Biochemist: The target is the ATP synthase epsilon chain from Methylomarinovum: MKLYVLLPERVLLETETVKVRAEAVDGHFCLEPRHVDFIAPLVPGVLSYVTPAGRTAYVAVDEGVLVKCGFEVRVSTFKAVAGDRLEILQAALAQEIRQLNEAEQATRSALARLESGILRQYGRLKTVLQ

The starting nanobody, numbered sequentially along its chain, is: QVQLQESGGGLVQPGGSLRLSCAASGSVDDILAMGWYRQAPGKQRELVAAIFIDGHTLYADSVKGRFTISRDNAKNTVYLQMNSLKPEDTAVYYCTAIARGRLKLYWGQGTQVTVSS

Structural biologist: All structures and effects here come from computation, not from experiment.

Biochemist: What does the binder mutation L32E do?

Structural biologist: L32, in CDR1, rests against the target's G64 and F78. With glutamate, computed binding goes down sharply, and no reliable complex emerges. A charge is probably costly against that nonpolar patch.

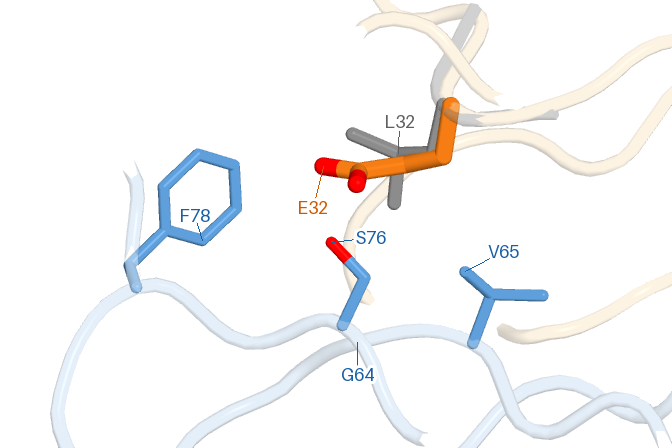
L32E overlaid on the earlier pose near G64, V65 and F78, with the old side chain gray, the new one orange and target residues blue. Only one of the repeated predictions is pictured each time, with dashes for its possible hydrogen bonds; the text counts only contacts that most of the models share.

Biochemist: And L103I, in CDR3?

Structural biologist: L103 contacts the target's V25. The predicted effect is negative. Isoleucine still reaches V25, but binder I98 loses target I39 and A40, so branching nearer the backbone may disturb the loop.

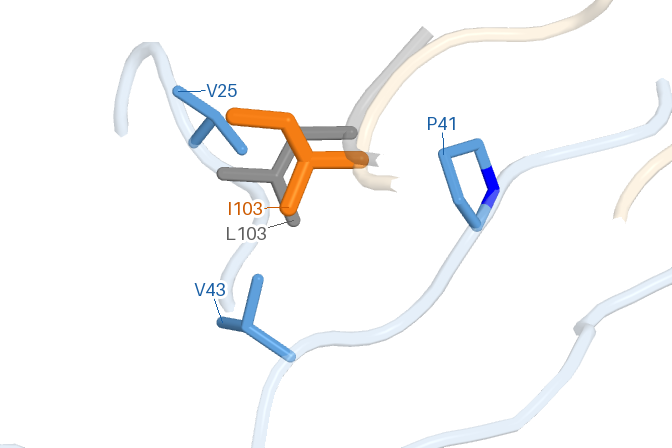
L103I with target V25, P41 and V43.

Biochemist: What about F52Y + G101Y?

Structural biologist: F52, in CDR2, covers target V65, V67, R74 and S76, while the backbone of G101 in CDR3 hydrogen-bonds to target E63. The pair is predicted to impair binding severely, leaving the pose uncertain. Either the added hydroxyl or the loss of a flexible glycine could be responsible.

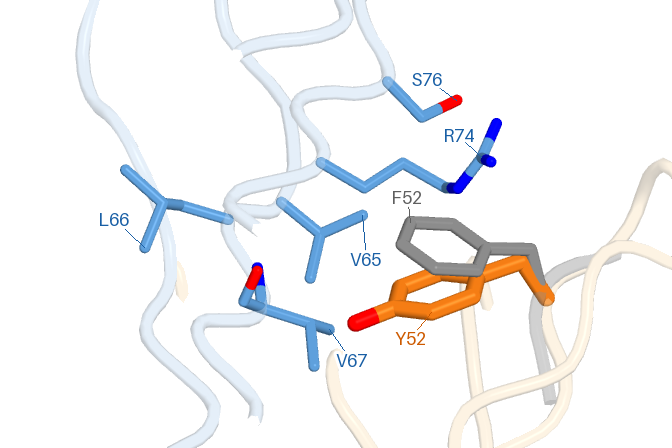
F52Y overlaid on the earlier pose, with target V65, V67, R74 and S76.

Biochemist: Suppose the only mutation is F52V, replacing the ring on that four-residue patch?

Structural biologist: Computed binding holds about level. Valine only grazes target V67 and S76, and binder A50 loses target I39 and V67, while binder L32 gains target V65. The ring appears dispensable, though the contacts don't fully explain why.

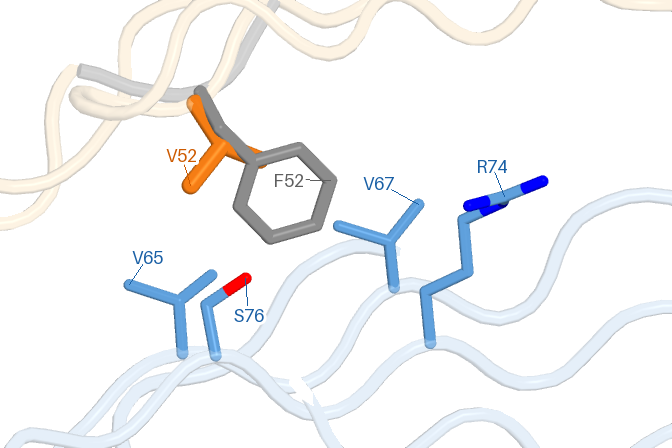
F52V with target V65, V67, R74 and S76.

Biochemist: How does L32G + Y59F fare?

Structural biologist: L32 lies against target G64 and F78, and Y59, in CDR2, skims target C69. The predicted effect is strongly negative, with no dependable placement of the binder. Glycine removes a hydrophobic side chain and may loosen CDR1, but this variant cannot separate the two mutations.

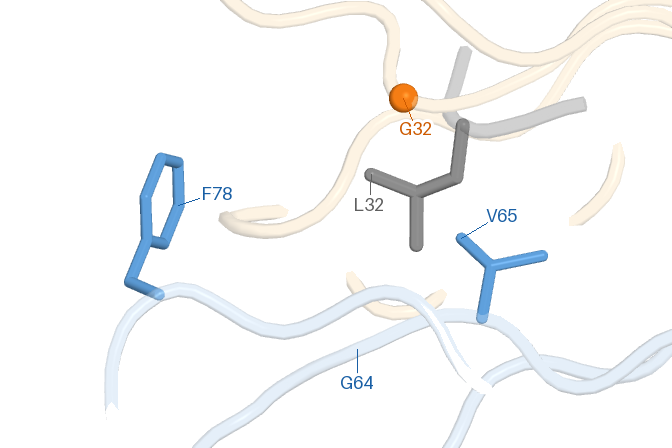
L32G with target G64, V65 and F78.

Biochemist: And F52W + K104L?

Structural biologist: F52 spans the target's strand surface around V65 and V67, and K104, in CDR3, brushes target P41. Computed binding goes down steeply, and the complex is unresolved. Tryptophan may be too bulky, although replacing the lysine could also matter.

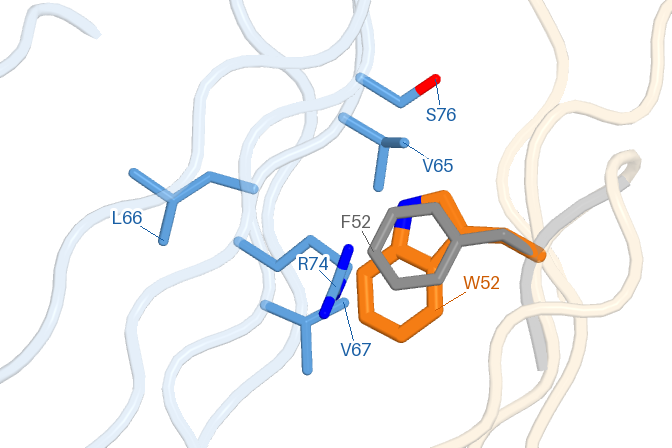
F52W overlaid on the earlier pose, with target V65, V67, R74 and S76.

Biochemist: What happens with I98M?

Structural biologist: I98, in CDR3, nestles among target I39, A40, P41 and V65. Methionine is predicted to impair binding greatly, and no convincing pose remains. Both residues are hydrophobic, so isoleucine's compact, branched shape is probably what suits this spot.

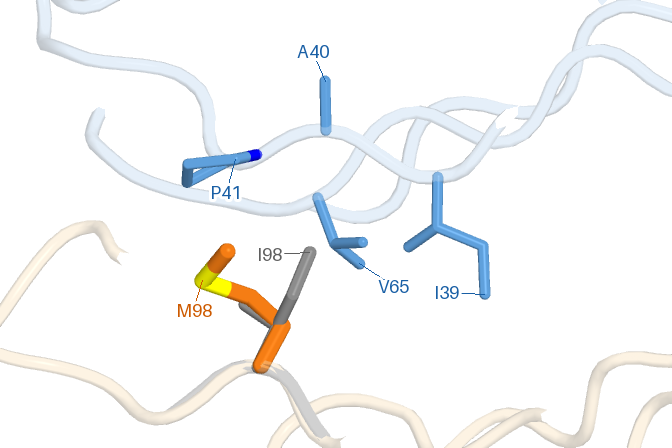
I98M overlaid on the earlier pose, with target I39, A40, P41 and V65.

Biochemist: What of F52W + R100W?

Structural biologist: F52 sits on the patch around target V65 and V67, and R100, in CDR3, leans on target F78. The predicted effect is negative. The binder adopts a different pose, with W52 against the target's Y58, R85, I88 and L89, and W100 against its R21, S48 and Y58. The large rings may fit the original site poorly, but neither is tested alone.

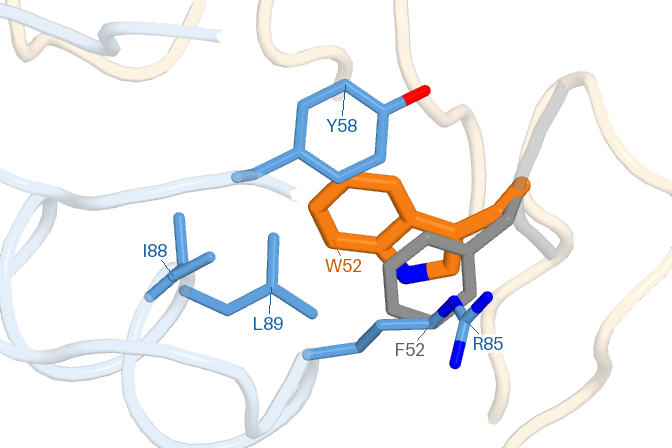
F52W with the earlier binder overlaid on the new pose, near target Y58, R85, I88 and L89.

Biochemist: And L58M, in the binder's CDR2?

Structural biologist: L58 touches target V67, C69, E72 and R74. Computed binding goes up, and this variant becomes the working design. Methionine meets the same four residues, so the contacts don't explain the gain. Its flexible chain may settle more comfortably among them.

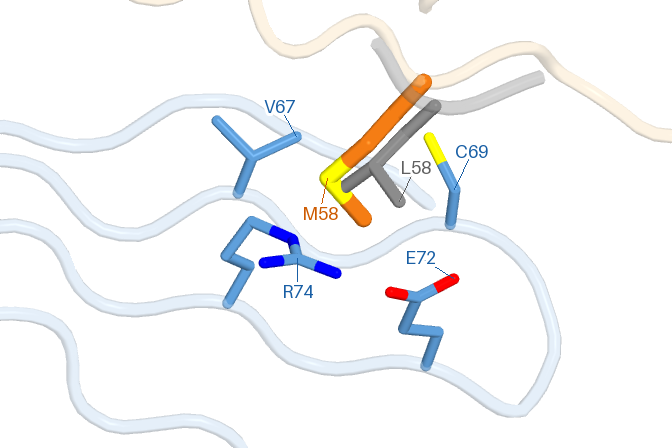
L58M with target V67, C69, E72 and R74.

Biochemist: What does G35N do on that background?

Structural biologist: G35, in CDR1, lies just within reach of target I39. The predicted effect is heavily negative, and the binder finds no trustworthy position. There may be no room for a side chain, particularly a polar one beside isoleucine.

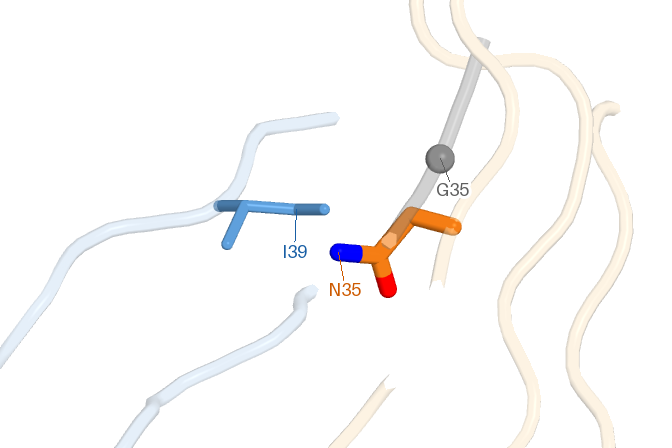
G35N with target I39.

Biochemist: And its neighbor, with M34F?

Structural biologist: M34 has no consistent contact with the target. The mutation is predicted to improve binding and joins the working design. F34 hardly reaches target I39, but binder L32 shifts from target G64 to V65, and binder L105 firms up against I39. The benefit is probably indirect, through how the loops are supported.

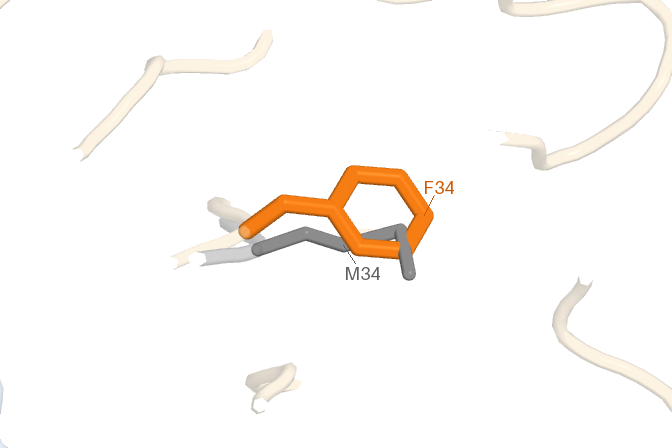
M34F, with no target residue close enough to be drawn.

Biochemist: How about L103F + L105E, both in CDR3?

Structural biologist: In the working design, L103 contacts target V43 and L105 contacts target I39. Computed binding goes up, so both mutations are kept. F103 spreads across target V25, V43, P44 and E63, while E105 only skims I39 and P41. Binder L47 and A50 gain contact with I39, Y37 loses its packing there, and L32 gains target E63. The ring's wider coverage is a plausible cause, but neither mutation can be credited alone.

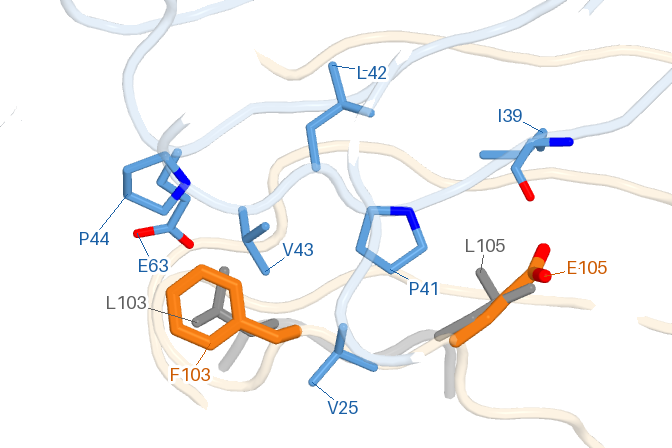
L103F + L105E with target V25, I39, P41, V43, P44 and E63.

Biochemist: What does Y59F do by itself?

Structural biologist: Y59 has only a glancing contact with target C69. The predicted effect is neutral, and the working design stands. Phenylalanine touches C69 just as lightly, so the hydroxyl seems unimportant. That points to L32G as the problem in the earlier pair, although the background differs.

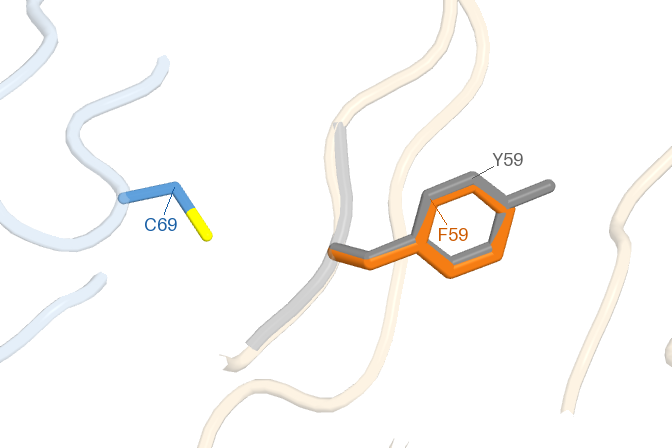
Y59F with target C69.

Biochemist: And H56E + R102Y?

Structural biologist: H56, in CDR2, lies against target R74, and R102, in CDR3, grazes target E63. Computed binding is essentially unchanged, and neither is adopted. E56 forms a salt bridge with R74, while Y102 stays marginal to E63. The bridge may barely repay the cost of shedding water, or the mutations may offset each other.

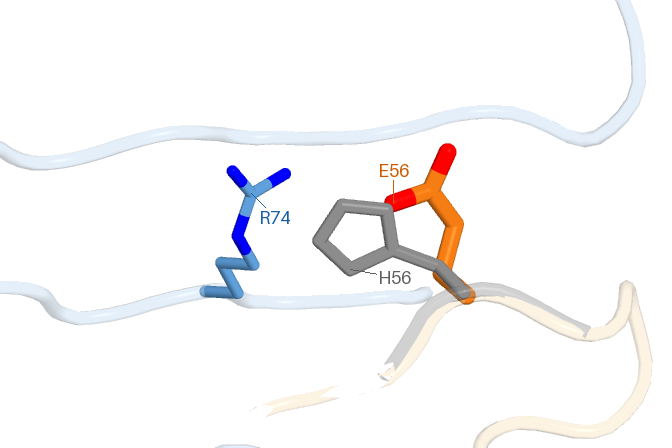
H56E with target R74.

Biochemist: What about going back with M58L?

Structural biologist: M58 contacts target V67, C69, E72 and R74. The reversal is predicted to leave binding about the same, so methionine stays. Leucine keeps all those contacts except E72. Methionine's earlier advantage may depend on the rest of the binder, or be less firm than it looked.

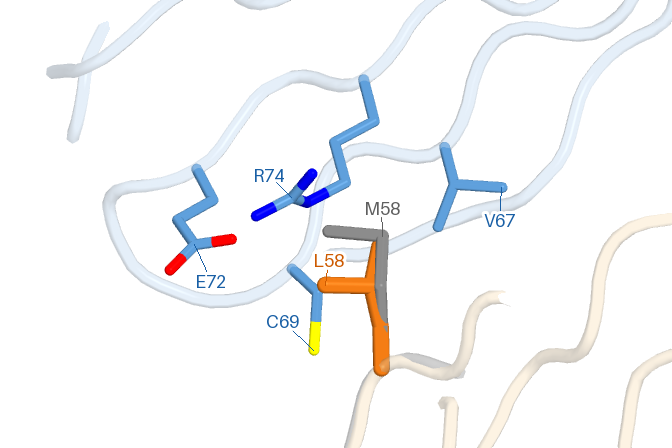
M58L with target V67, C69, E72 and R74.

Biochemist: And T96F + R100K, in CDR3?

Structural biologist: T96 lightly touches target I39, and R100 rests on target F78. Computed binding goes down a long way, without a credible pose. Phenylalanine could crowd I39, or lysine could lack the flat group that lets arginine lie against a ring. This variant doesn't distinguish them.

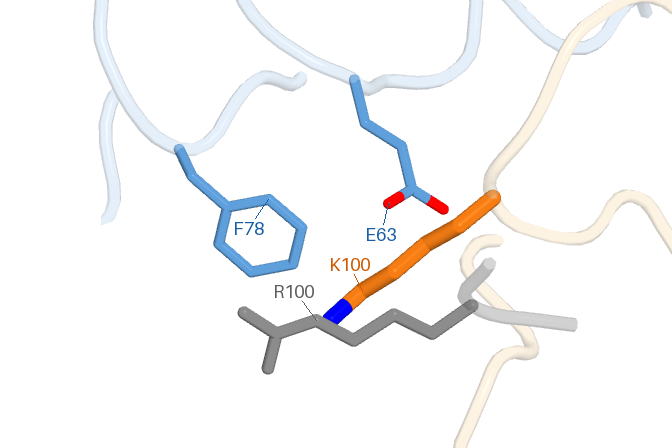
R100K overlaid on the earlier pose, with target E63 and F78.

Biochemist: Which design comes out best overall?

Structural biologist: The one carrying M34F + L58M + L103F + L105E. Its predicted binding is far better than at the start, and its interface is modelled with confidence: QVQLQESGGGLVQPGGSLRLSCAASGSVDDILAFGWYRQAPGKQRELVAAIFIDGHTMYADSVKGRFTISRDNAKNTVYLQMNSLKPEDTAVYYCTAIARGRFKEYWGQGTQVTVSS

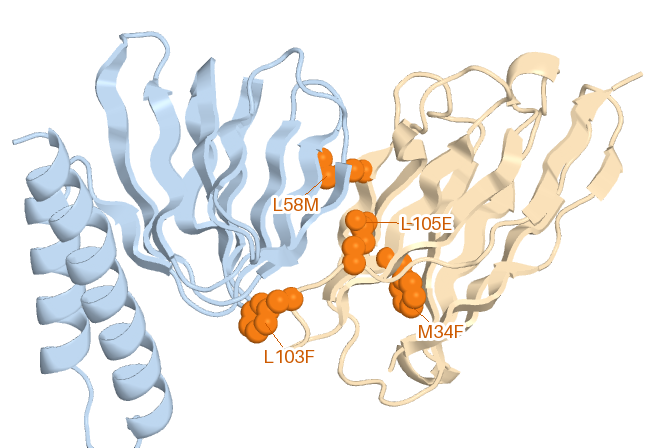
The final complex, with the target pale blue, the binder pale orange and the mutated side chains as orange spheres.

Biochemist: So what does this target want from a binder?

Structural biologist: The predictions favor close hydrophobic cover of its strand residues I39, V65 and V67. Binder I98 supplies a branched side chain there, supported by A33, L47, A50 and F52, although valine is tolerated at 52. Two hydrogen bonds accompany this packing, from binder Y37 to the backbone of target I39, and from the backbone of binder G101 to target E63.

Around that center, they favor the binder's L32 and R100 against target F78, methionine or leucine at 58 beside target C69 and R74, and phenylalanine at 34. Phenylalanine at 103, over the target's V25, V43 and P44, is favored together with glutamate at 105.

They argue against glutamate and probably glycine at binder position 32, asparagine at 35, methionine at 98 and isoleucine at 103. Rings larger than phenylalanine at 52 are also suspect, though they appear only in paired mutations.